# Mutations in a minibinder against a Clostridium phage tail terminator family protein

A loop leucine stands out at this site on the target, a phage tail terminator family protein from Clostridium. Helices 1 and 3 of a 92-residue minibinder both rest against it and extend over nearby target loops. All structures and binding outcomes here are computational predictions, and none has been measured.

Target sequence: MVALEDINKSIVKQVKQGLINTAYNAVGFSSTDIKEEIIRPCFYVEFFKNKTGKFNASNKERKLTTKLYYFALNPNKYKLELMEIQDLLEGTFLEGLKINDNFIINIDDGIEFDIDKQNGFLTATFDLYTIEEIPQDESIPYMDNLQIN

Starting binder: GEEEEEEEEFQKRIANNLKIILSEEKEVISVDFKDGKVIKKYKDDGEDKELIVDLKEKIADLIKDLDFDNSEELIKTYSKIVNIVLEAIKNQ

Each step mutates the parent sequence, meaning the best binder so far, and is compared with it. Only favorable steps are carried forward.

Step 1. N17S+I20N changes binder helix 1, where N17 hydrogen-bonds to the backbone of target A26 and G28, and I20 lies against target S30 and I39. The pair is computed to be strongly unfavorable. S17 only grazes the target and N20 keeps just I39, suggesting that serine is too short and asparagine too polar.

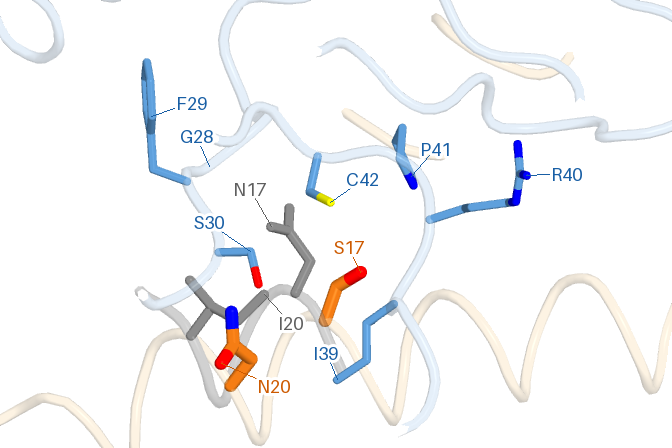
N17S+I20N near target G28, S30 and I39, with old side chains gray, new ones orange and target residues blue. These views use one predicted model apiece and draw its polar contacts as dashes; the text follows the consensus of the predictions, so the two can differ.

Step 2. I20L+D69E alters the same isoleucine and a loop aspartate that brushes target K77. The result is computed to be strongly unfavorable. The binder cannot be placed reliably, so contacts offer no explanation.

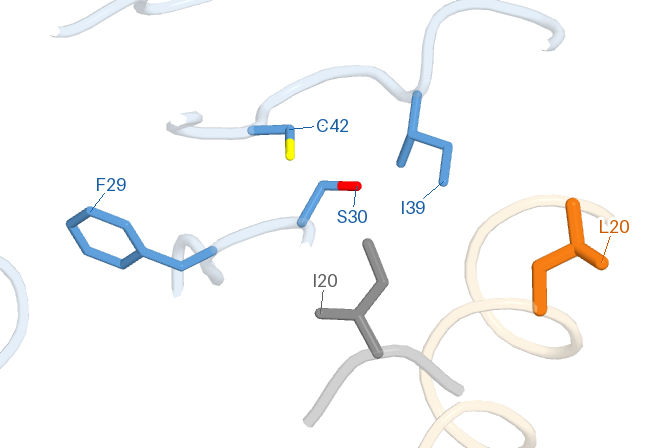
I20L overlaid on the parent pose, beside target F29, S30 and I39.

Step 3. K12V+I20V replaces a lysine salt-bridged to target E37 and shortens the side chain against target S30 and I39. This is computed to be highly unfavorable. V12 makes no stable contact, V20 retains only I39, and binder N17 loses its hydrogen bonds. These losses probably outweigh new packing between binder F10 and target L73.

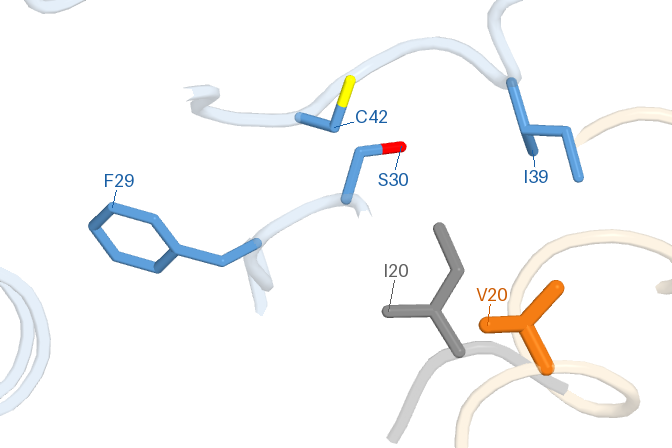
I20V beside target F29, S30 and I39.

Step 4. N17E+E24D changes the binder's links to the target A26/G28 backbone and to target K16. It is computed to be strongly unfavorable. E17 bonds only to G28, D24 loses the salt bridge, and binder I20 leaves target I39. Aspartate may be too short to reach the lysine.

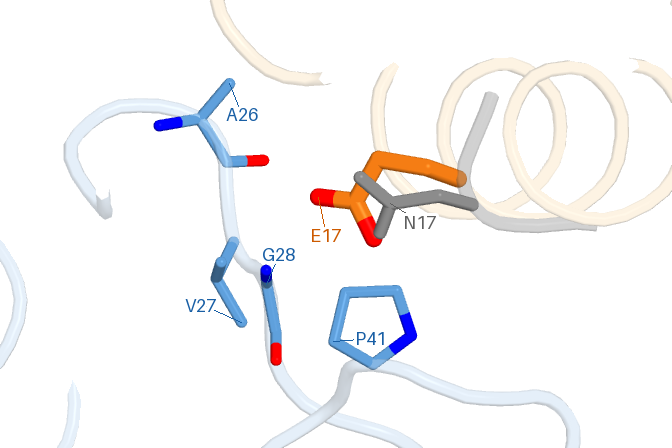
N17E near target A26, V27 and G28.

Step 5. In helix 3, L74F+N83Q enlarges a leucine touching target L73 and an asparagine hydrogen-bonded to target N25. The combination is computed to be very unfavorable. No dependable pose emerges, leaving the cause open.

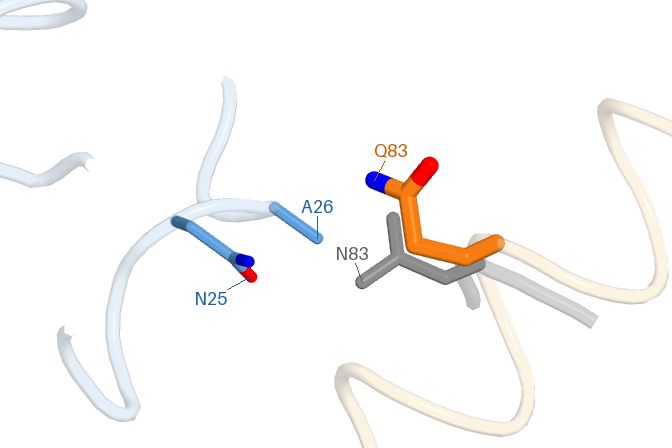
N83Q beside target N25 and A26.

Step 6. Y78F+S79N alters a ring resting on target P41 and L73, and a serine bonded to the target A23 backbone. The pair is computed to be favorable and enters the parent sequence. F78 keeps the ring contacts. N79 packs against target A23 and Y24 and hydrogen-bonds to the N25 side chain and the backbone of N25 and A26. Binder I20 also gains target G28 and F29. The longer amide, both donor and acceptor, plausibly suits this loop better than serine, although neither mutation is tested alone.

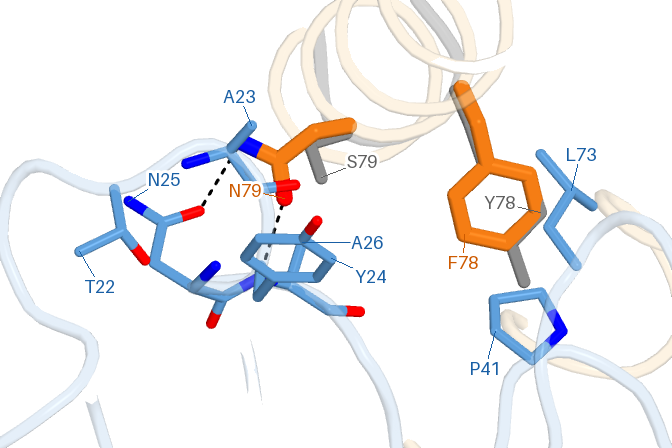
Y78F+S79N with target A23, Y24, N25, A26, P41 and L73.

Step 7. I20T+I75F replaces isoleucines that cover target G28 to S30 and I39, and target Y24 and L73, respectively. The change is computed to be strongly unfavorable. Without a reliable pose, lost hydrophobic packing at 20 and crowding at 75 are only possibilities.

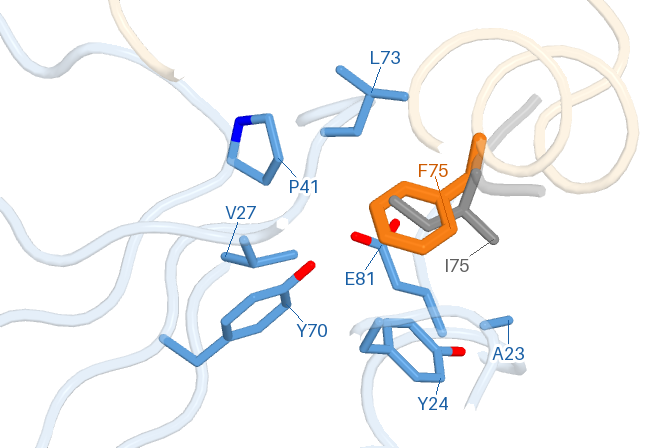
I75F among target Y24, P41, Y70 and L73.

Step 8. F78L+N79G removes the ring on target P41 and L73 and the amide bonded to target N25 and A26. This is computed to be highly unfavorable. The binder's placement is uncertain, but glycine cannot supply side-chain hydrogen bonds and may loosen the helix.

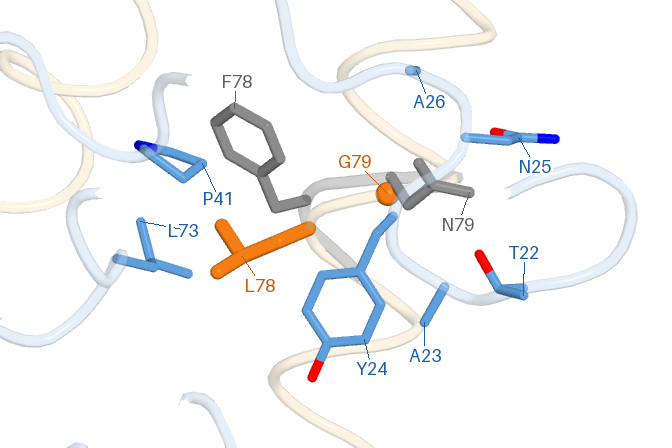
F78L+N79G overlaid on the parent pose, near target N25, A26, P41 and L73.

Step 9. F78W+N83F enlarges that same ring and replaces a hydrogen-bond partner of target N25. The variant is computed to be unfavorable. W78 adds target A26 and V27 to its contacts, and F83 lies on target N25 and A26. The extra packing apparently fails to offset the lost hydrogen bond and binder I20's withdrawal from target F29 and S30.

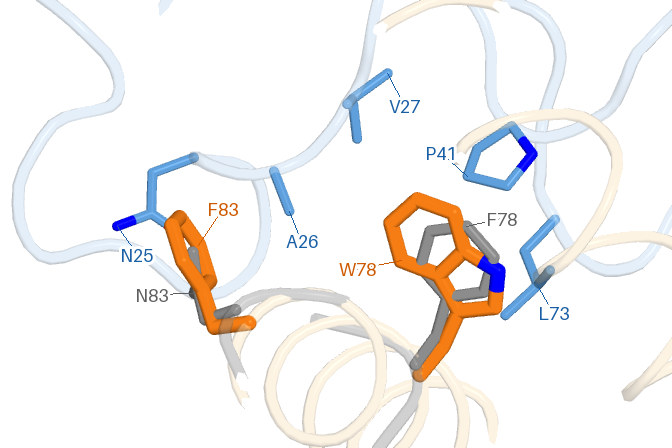
F78W+N83F with target N25, A26, V27, P41 and L73.

Step 10. F10I+N83W changes a residue skimming target L73 and the asparagine bonded to target N25. Together they are computed to be strongly unfavorable. No trustworthy complex is predicted, so neither mutation can be singled out.

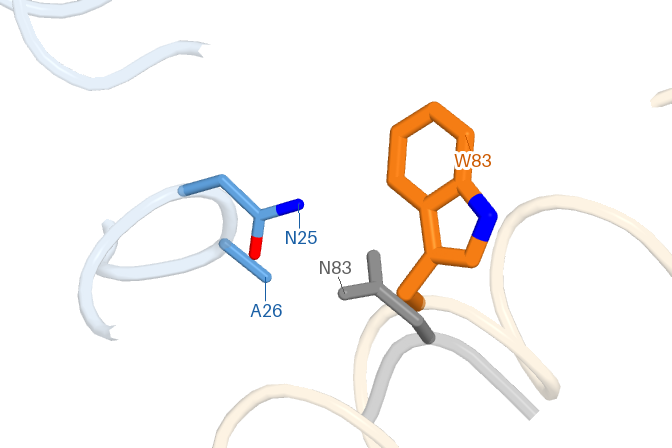
N83W beside target N25 and A26.

Step 11. R13L+N17M replaces an arginine that lies against target R40 and L73 and bonds to the L73 backbone, plus the amide bonded to target A26 and G28. The outcome is computed to be very unfavorable. The pose is unresolved, perhaps because neither nonpolar side chain can replace those bonds.

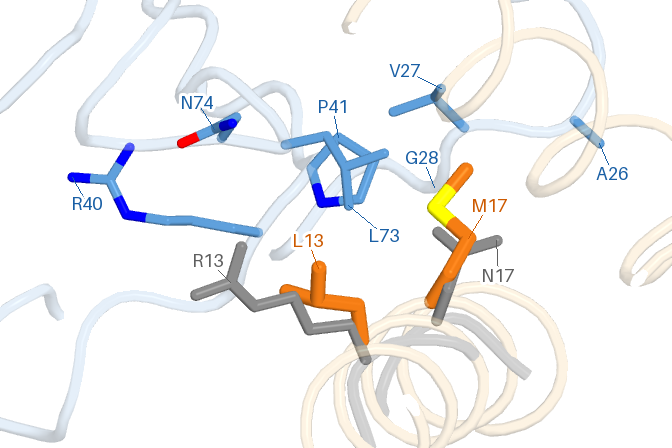
R13L+N17M overlaid on the parent pose, near target A26, G28, R40 and L73.

Step 12. L74A+I75R changes neighbors that both touch target L73, with I75 also meeting target Y24. It is computed to be strongly unfavorable. R75 hydrogen-bonds to Y24 and forms a salt bridge with target E84, but A74 scarcely reaches L73 and the binder shifts. Binder N17 loses target A26, and I20 loses target I39. The new polar contacts seem to come at the expense of the wider fit.

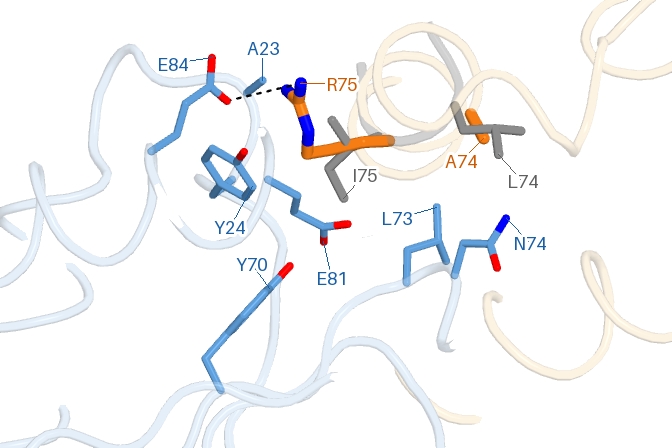
L74A+I75R with target Y24, L73, E81 and E84.

Step 13. N17D+F78D places aspartates at the contacts with the target A26/G28 backbone and with target P41 and L73. The pair is computed to be highly unfavorable. No reliable pose results, possibly because burying charge against proline and leucine is costly.

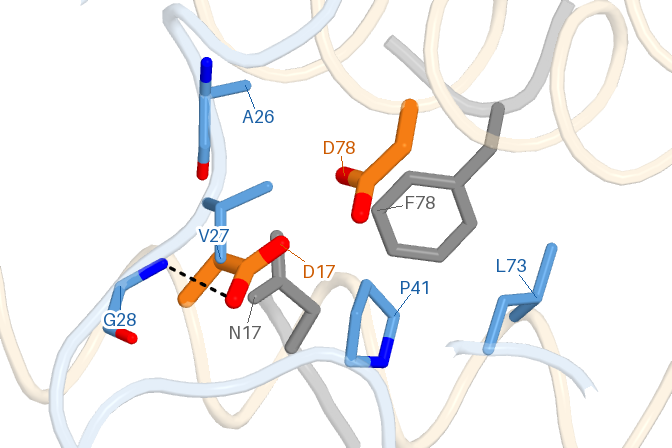
N17D+F78D near target A26, G28, P41 and L73.

Step 14. I75L+N83D reshapes the side chain on target Y24 and L73 and puts a charge on a partner of target N25. This is computed to be strongly unfavorable. Both mutations preserve size, yet placement becomes uncertain, and no contacts are available to explain why.

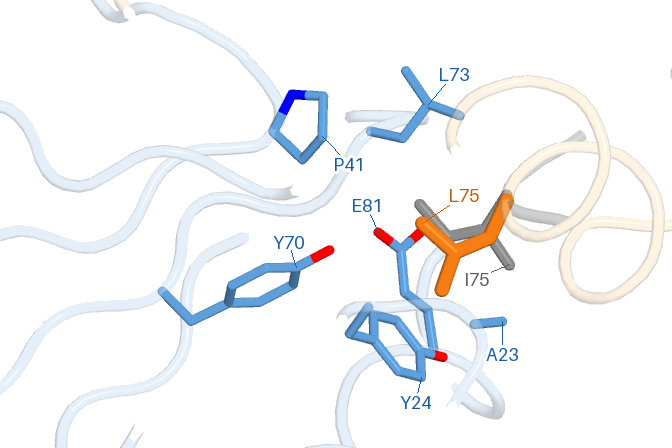
I75L overlaid on the parent pose, among target Y24, P41 and L73.

Step 15. E72W+I75Y substitutes aromatics for a glutamate grazing target L80 and the isoleucine on target Y24 and L73. The variant is computed to be very unfavorable. Excess bulk is a plausible cause, though there is no dependable pose to confirm it.

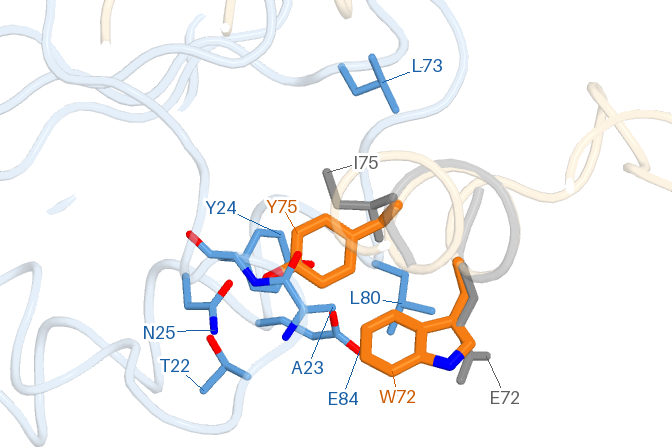
E72W+I75Y overlaid on the parent pose, near target Y24, L73 and L80.

Step 16. R13Q+K26Q replaces the arginine against target R40 and L73 and a loop lysine with no stable target contact. The pair is computed to be favorable and joins the parent sequence. Q13 keeps the packing and hydrogen-bonds to the backbone of both R40 and L73, while binder I75 gains target P41. Binder Q26 remains unengaged. The added bond and less positive charge near R40 may explain the gain, but the mutations are not separated.

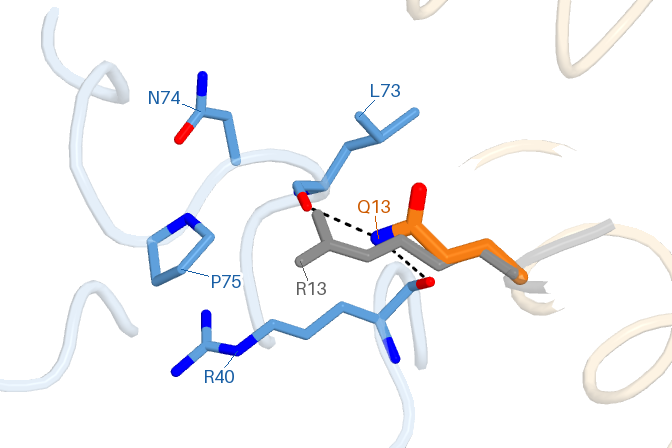
R13Q beside target R40, L73 and N74.

Step 17. F78V+N83L puts aliphatic residues in place of the ring on target P41 and L73 and an amide bonded to target N25. The result is computed to be strongly unfavorable. The binder has no reliable placement, perhaps because valine lacks the ring's reach and leucine cannot make the bond.

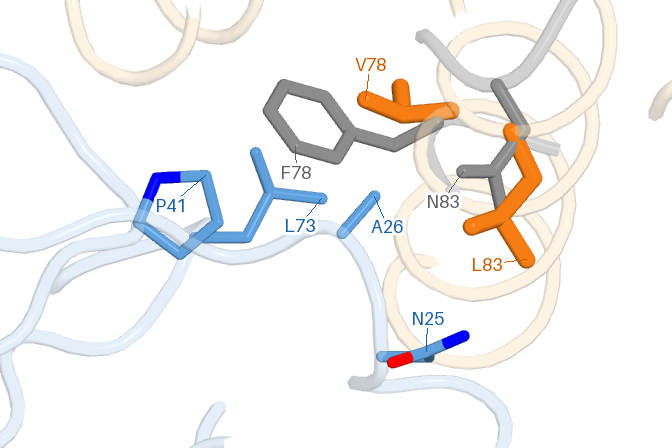
F78V+N83L near target N25, A26, P41 and L73.

The best design comes from step 16 and carries R13Q+K26Q+Y78F+S79N. Its predicted interface is confident, and it is computed to be far more favorable than the start.

Final binder: GEEEEEEEEFQKQIANNLKIILSEEQEVISVDFKDGKVIKKYKDDGEDKELIVDLKEKIADLIKDLDFDNSEELIKTFNKIVNIVLEAIKNQ

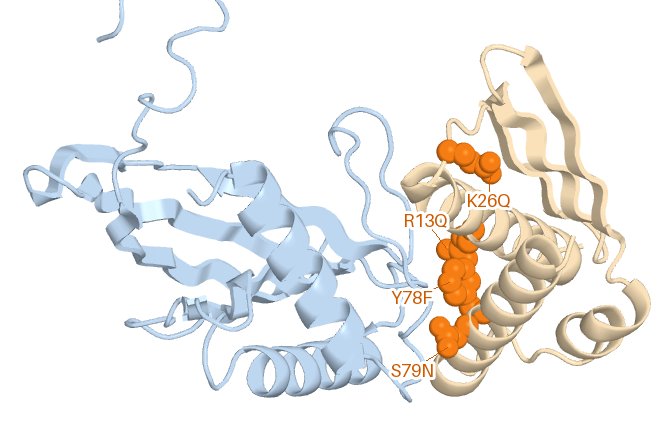
The final complex, with the target pale blue, the binder pale orange and the mutated side chains as orange spheres.

For this target, the predictions favor hydrophobic packing flanked by neutral amides. Binder L74, I75 and F78 gather around target L73, with I75 and F78 also covering target P41, while I20 spans target G28 to S30 and I39. Position 78 appears to need an aromatic ring, and positions 20 and 75 fare best with isoleucine. Binder Q13, N17 and N79 hydrogen-bond to the target's loop backbone, N83 bonds to target N25, and E24 pairs with target K16.

The predictions disfavor polar residues at 20, bulk or charge at 75, nonaromatic residues at 78, and every tested replacement of N17 or N83. Because all mutations come in pairs, these preferences are inferred from recurring patterns. New local contacts appear worthwhile only when both helices keep their fit on the target.